Researcher: The target is a cold-shock protein with this sequence: MATGKVKWFNPDKGYGFITGDDGKDYFVHHSEIQVQGFRSLSEGQTVEFDPERGDKGPKAVRVRITA

The starting design is an 80-residue minibinder: DNNLSRAELEDLFVILMFRIMRRYTRLAAASRSARIRRKLKRSMTRAADRLWDAMEAGDARRMRRVVEEFEAEAERIAGQ

Where do they meet?

Modeller: On a sheet where the target exposes the aromatic residues W8, Y15, F17 and F27, among polar ones such as K7, N10 and D25. Loops add K13, E43 and K56. The binder faces this surface with helices 1 and 2. Every structure and binding outcome here comes from computation, not experiment. Each step is compared with the template, the best design so far, and substitutions always refer to the binder.

Researcher: What does V14I+I15P+T25I+D49Y do to the starting design?

Modeller: It is predicted to be strongly deleterious, and the binder can no longer be placed reliably. In the template, V14 and I15 lie against target K56, T25 hydrogen-bonds to target D25, and D49 engages target N10 and K13. Proline probably disrupts helix 1, while polar partners are also removed, so no single cause can be assigned.

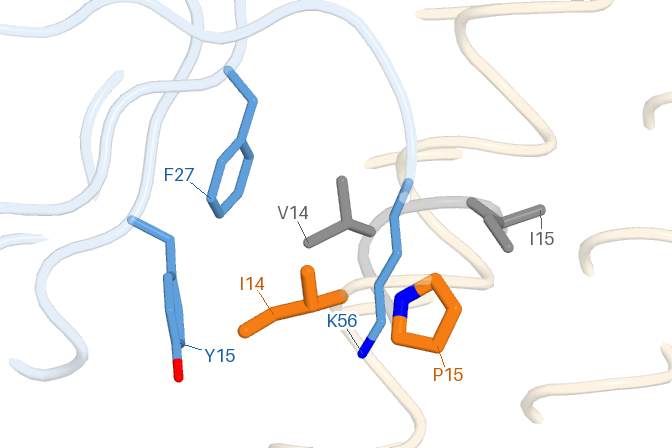
V14I and I15P near target Y15, F27 and K56, with old side chains gray, new ones orange and target residues blue. These views use one predicted model apiece and draw its polar contacts as dashes; the text goes by what most predictions agree on, which may be fewer bonds.

Researcher: And K41R+T45E, on helix 2?

Modeller: That pair is predicted to strengthen binding and becomes the template. Arginine keeps the lysine's salt bridge to target E43, and neither residue at 45 holds a steady contact at this stage. These contacts leave the gain unexplained.

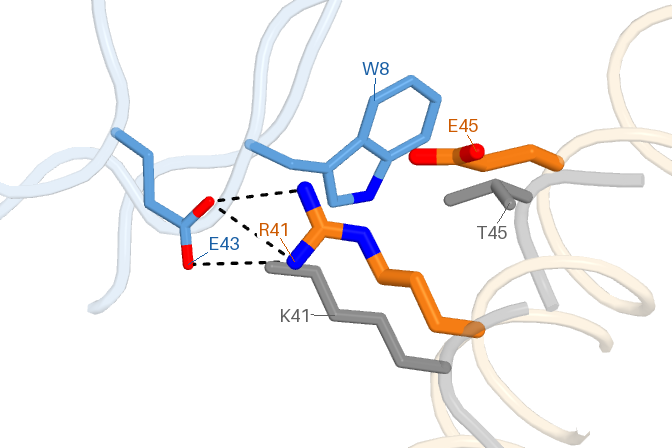
K41R and T45E beside target W8 and E43.

Researcher: What about D11I+F18V+T25V+D49Y?

Modeller: Binding is predicted to weaken greatly, with no dependable placement. The binder gives up the acids that pair with target K56 and K13, and the hydroxyl at 25, which in this template bonds to target K7. Valine is also probably too small to replace F18, which spans target F17, F27 and their neighbours.

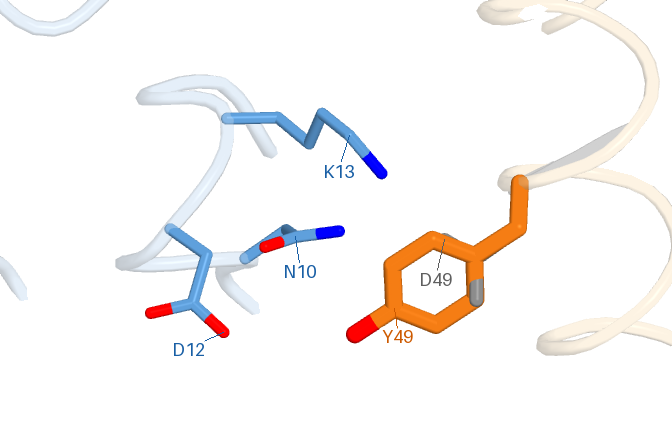
D49Y laid onto the template's pose, near target N10, D12 and K13.

Researcher: How does I15W+D49E+W52E fare?

Modeller: It is predicted to be severely deleterious, again without a trustworthy complex. Binder W52 covers target K13 and Y15, and glutamate offers much less nonpolar surface. A bulky ring beside target K56, or a longer acid facing K13, could also contribute.

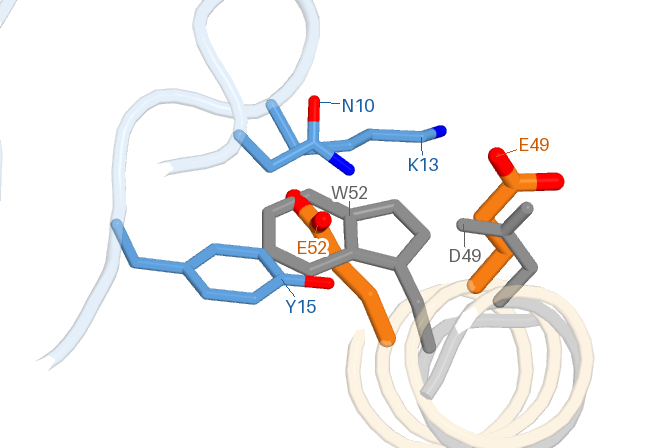
W52E and D49E with target N10, K13 and Y15.

Researcher: Take D11E+M21W+W52F next.

Modeller: The prediction is beneficial, and all three enter the template. On helix 1, W21 keeps methionine's contacts with target K7, W8 and F17, and adds packing and a hydrogen bond to D25. An indole suits such a spot, with a broad face for aromatic neighbours and an NH for the acid. E11 still touches target K56 without the salt bridge, and F52 still covers K13 and Y15. Elsewhere, binder A48 gains a backbone hydrogen bond to target Y15, while T25 loses its bond to K7. W21 is a plausible source of the gain, but is not isolated.

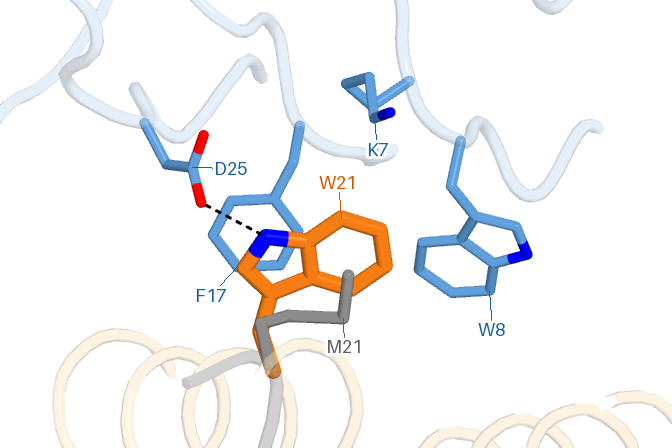
M21W among target K7, W8, F17 and D25.

Researcher: What happens with A7E+A72R?

Modeller: They are predicted to be neutral, so the template stays. Position 7 on helix 1 and position 72 on helix 3 have no lasting contact with the target before or after, which probably explains why charges are tolerated there.

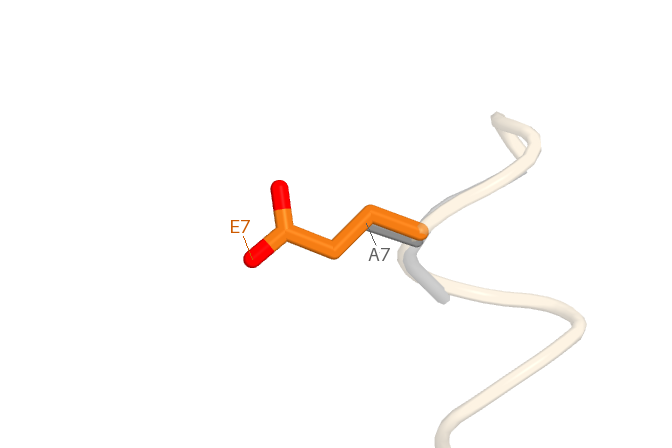
A7E, with no target residue near enough to draw.

Researcher: And I15M+F18W+R41I?

Modeller: This set is predicted to weaken binding. M15 still meets target K56, and W18 reaches the same residues as phenylalanine. I41, however, cannot pair with target E43 and only grazes W8, and binder V14 loses contact with target K59. The missing salt bridge is the clearest suspect, though the larger ring may also fit less well.

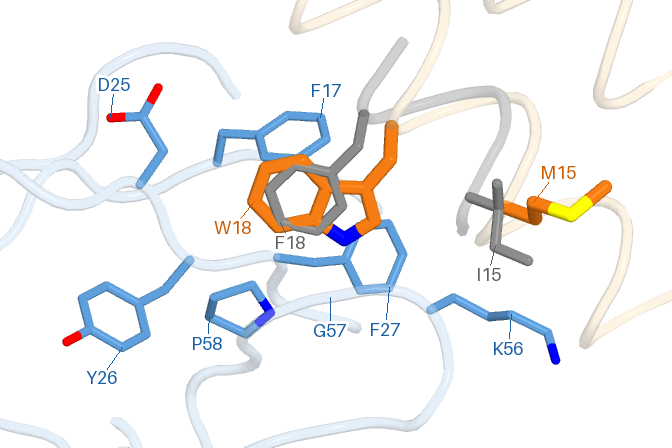
F18W and I15M near target F17, F27, K56 and P58.

Researcher: What is the outcome for V14M+F18L+R41P+F52R?

Modeller: Strongly deleterious, by prediction, and the binding mode becomes uncertain. The binder loses its rings over target F17 and F27 and over Y15, and its V14, next to F27, is lengthened. Proline removes the charge facing target E43 and may distort helix 2.

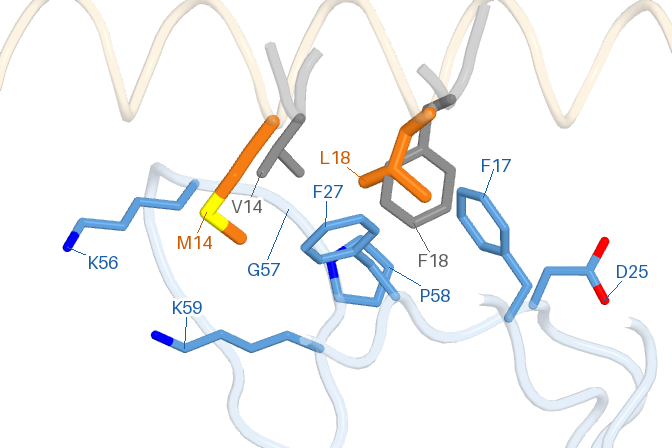
F18L and V14M near target F17, F27, P58 and K59.

Researcher: What about V14I+R41K?

Modeller: Predicted binding is essentially unchanged, and neither is adopted. I14 stays on target F27, with K56 replacing K59 as its other neighbour. K41 keeps the bridge to target E43. Both positions seem to accept a close chemical relative.

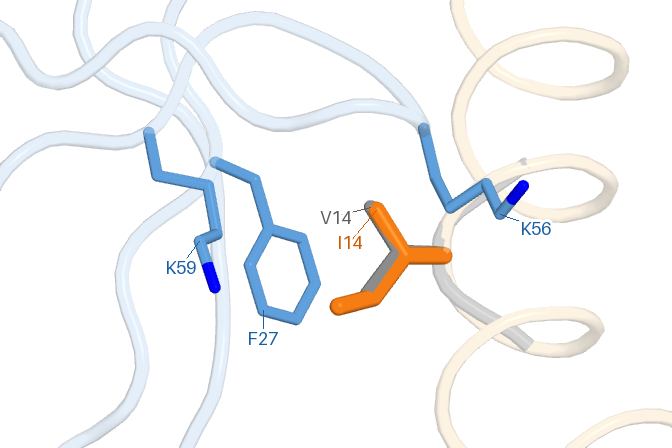
V14I with target F27, K56 and K59.

Researcher: Then E11D+W21M+R41K?

Modeller: Returning to those starting residues is predicted to weaken binding sharply. D11 regains its salt bridge to target K56 and K41 keeps its own, but M21 touches only K7 and F17, losing W8 and D25. Binder E45, which hydrogen-bonds to target W8 in this template, loses that bond too. Other contacts appear, including binder T25 with target K7, without making up the difference. Since R41K was part of a neutral pair, I suspect mainly the loss of tryptophan.

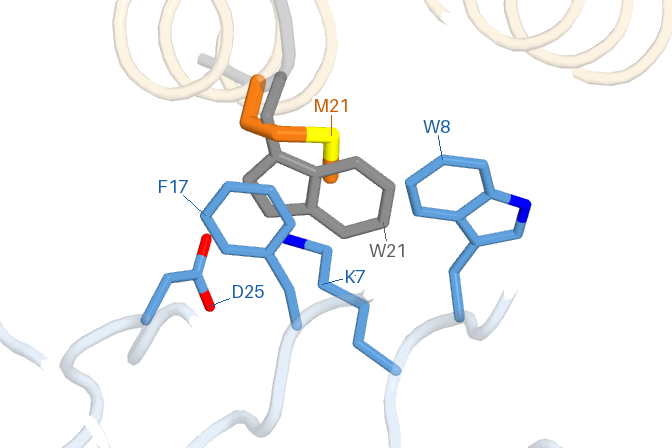
W21M against target K7, W8, F17 and D25.

Researcher: How about E11N+F13W+M17V+F18M, all on helix 1?

Modeller: A deleterious effect is predicted. N11 and W13 keep their predecessors' partners, and V17 adds target F27. M18 retains target F17, D25 and F27 but no longer reaches Y26, G57 or P58, suggesting that a flexible chain covers this patch less well than a ring. Helix 2 also loses hydrogen bonds to target N10 and Y15.

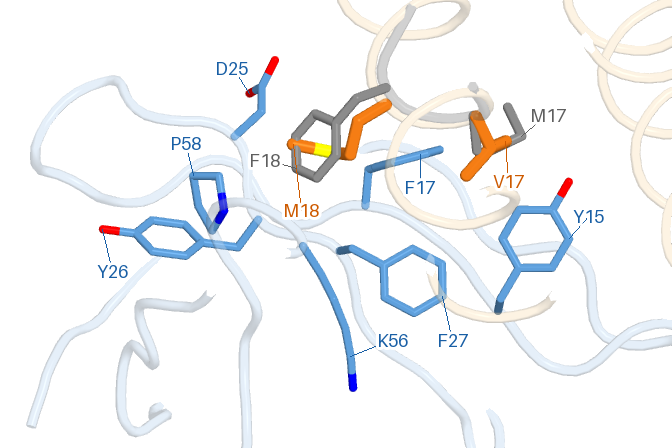
F18M and M17V near target Y15, F17, F27 and P58.

Researcher: And I15W+M17I+W21I+F52E?

Modeller: These are predicted to be highly deleterious, leaving no reliable complex to inspect. Isoleucine at 21 cannot hydrogen-bond to target D25, and glutamate at 52 takes away the ring against target Y15. Either could matter, as could the reshaped side chains at 15 and 17.

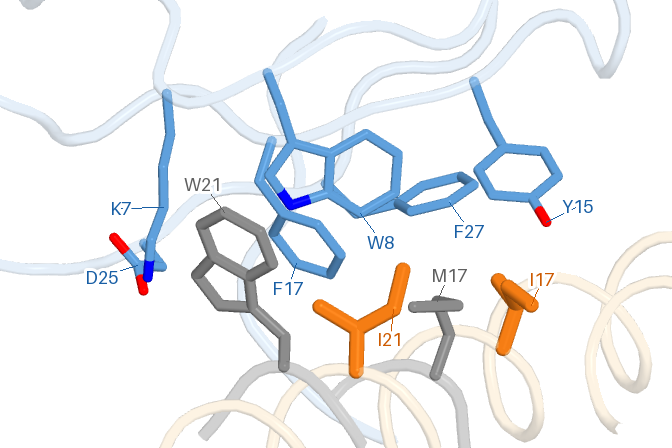
W21I and M17I with target W8, Y15, F17 and D25.

Researcher: What does W21Y+R41I do?

Modeller: It is predicted to weaken binding greatly. Y21 touches target F17 and D25, but loses K7, W8 and the hydrogen bond. I41 again gives up the bridge to target E43, and binder F52 slips off target Y15. The earlier step containing R41I fell less far, which hints that tyrosine is a poor stand-in here.

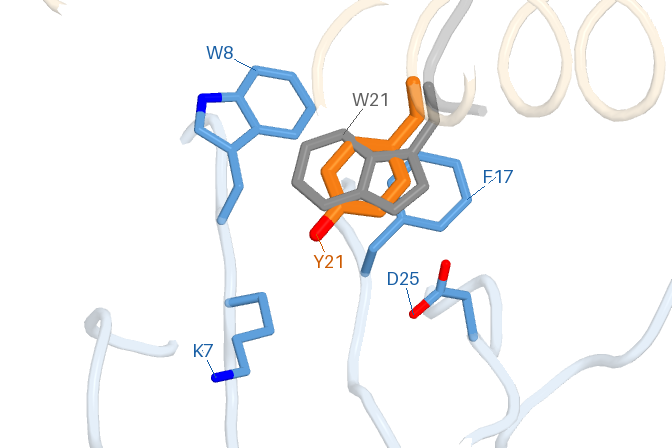
W21Y beside target K7, W8, F17 and D25.

Researcher: Consider F13K+F18H+D49N.

Modeller: The prediction is strongly deleterious. Lysine at 13 abandons phenylalanine's contacts with target Y15 and F27. H18 gains a hydrogen bond to the backbone of target P58 but leaves D25, Y26 and F27. N49 bonds to target N10 and Y15, without the salt bridge to K13. The new hydrogen bonds apparently cannot repay the lost packing and charge pairing.

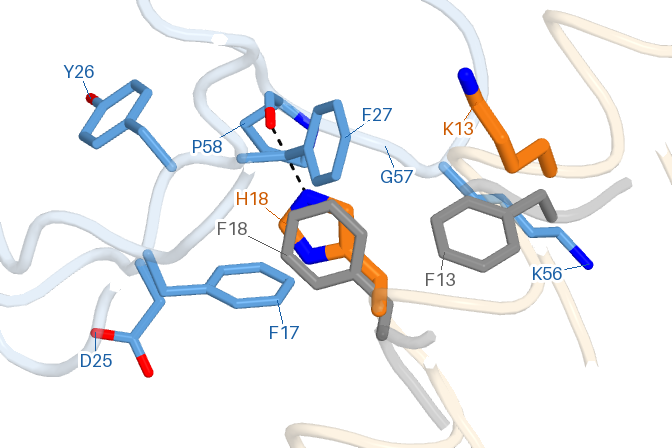
F18H and F13K near target F17, F27 and P58.

Researcher: And E11D+F18P?

Modeller: Predicted binding falls steeply, and the binder finds no convincing position. Aspartate at 11 pairs with target K56 in earlier designs, so proline is the likelier cause. It removes the ring over target F17 and F27 and lacks the backbone NH that a helix needs.

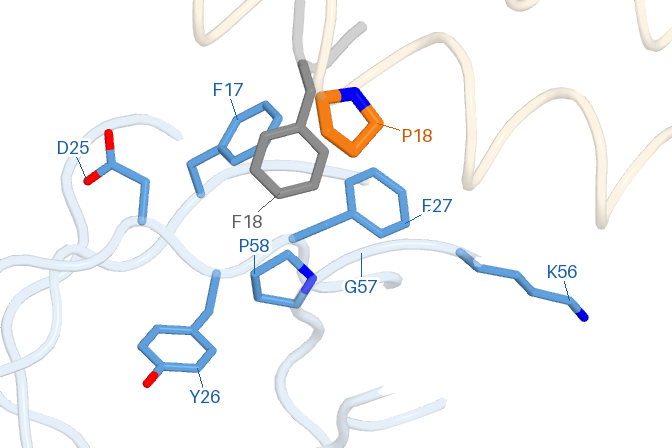
F18P with target F17, F27, G57 and P58.

Researcher: What about W21F+R41K+F52Y+E69Q?

Modeller: The combination is predicted to be deleterious. F21 touches the same target residues as tryptophan but has no donor for D25. Y52 keeps target K13 and loses Y15. K41 preserves its salt bridge, and position 69 on helix 3 stays off the interface. The changes at 21 and 52 are the likely causes, though they cannot be separated.

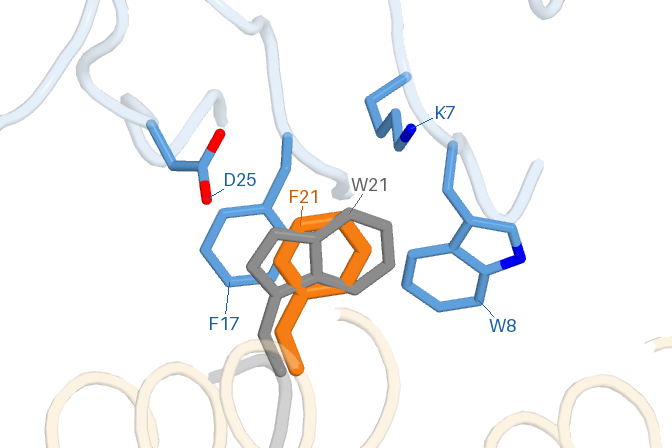
W21F among target K7, W8, F17 and D25.

Researcher: How does E11Q+E45D+A48V compare?

Modeller: It is predicted to weaken binding by a wide margin. Q11 still meets target K56, but the shorter D45 loses its hydrogen bond to W8 and only brushes the ring. V48 contacts target W8 and loses the backbone bond to Y15. Binder D49 and D53 also lose links to target N10 and K13, respectively. Perhaps valine's bulk keeps helix 2 from lying close.

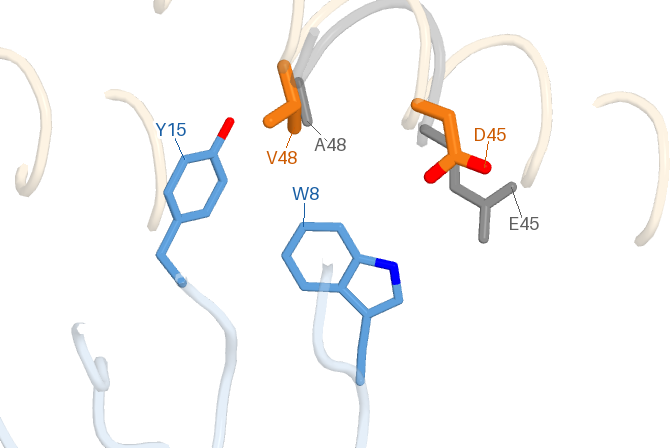
A48V and E45D next to target W8 and Y15.

Researcher: And E11N+F52V?

Modeller: That pair is predicted to be markedly deleterious. N11 still touches target K56, and V52 still touches K13 and Y15, so the partners alone do not explain it. Valine may cover them less fully than a ring, and the lost charge at 11 may count too.

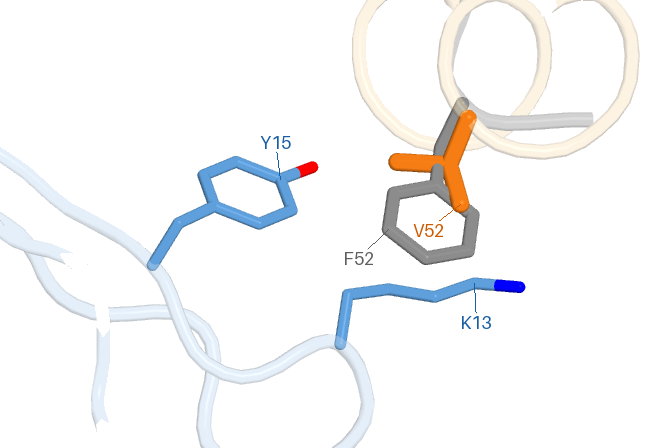
F52V with target K13 and Y15.

Researcher: What does V14I+I15A+M17A+E75A give?

Modeller: It is predicted to be beneficial and becomes the template. I14 lies against target F27 and K56, A15 keeps K56, and A17 touches F27 in place of methionine's Y15 and F17. Position 75 on helix 3 makes no steady contact. On helix 2, A48 gains packing against target W8, and D49 against K13. V14I was in a neutral pair earlier, so the smaller side chains may be letting the binder settle closer, but that is an inference.

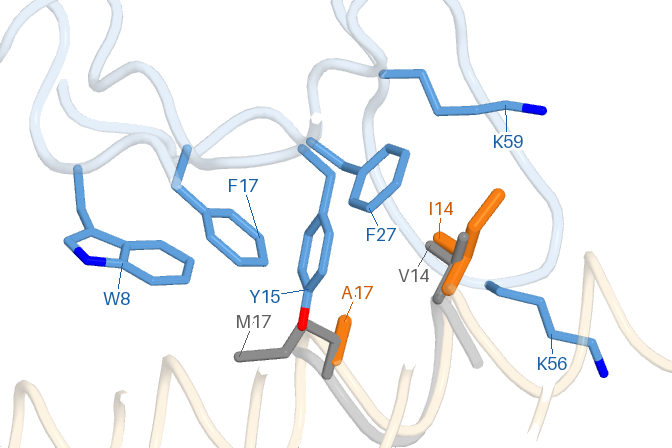
V14I and M17A near target Y15, F17, F27 and K56.

Researcher: Which design is best overall?

Modeller: This last one, which carries D11E+V14I+I15A+M17A+M21W+K41R+T45E+W52F+E75A. It is predicted to bind far better than the start, with a confidently modelled interface.

Its sequence is: DNNLSRAELEELFIALAFRIWRRYTRLAAASRSARIRRKLRRSMERAADRLFDAMEAGDARRMRRVVEEFEAEAARIAGQ

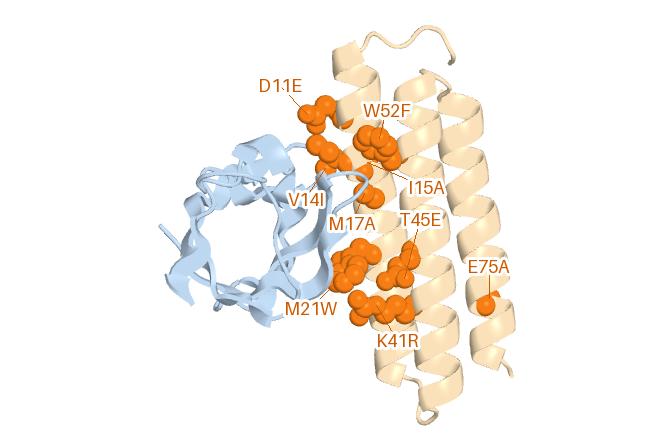
The final complex, with the target pale blue, the binder pale orange and side chains that differ from the start as orange spheres.

Researcher: So what does this target want from a binder?

Modeller: The predictions favor aromatic side chains over its aromatic sheet. On helix 1, that means F18 across target F17, F27 and P58, F13 against Y15 and F27, and W21 beside W8 and F17, donating a hydrogen bond to D25. Valine or isoleucine suits 14, and alanine is enough at 15 and 17. On helix 2, they favor F52 against target K13 and Y15, and a small A48 with M44 and E45 around target W8.

At the rim, they favor complementary charge: arginine or lysine at 41 for target E43, and acids at 11, 49 and 53 near target K56 and K13. They disfavor proline in the interface helices, small or polar replacements for the rings, and a hydrophobic residue at 41. Because the substitutions came in groups, these preferences are firmer as a pattern than at any one position.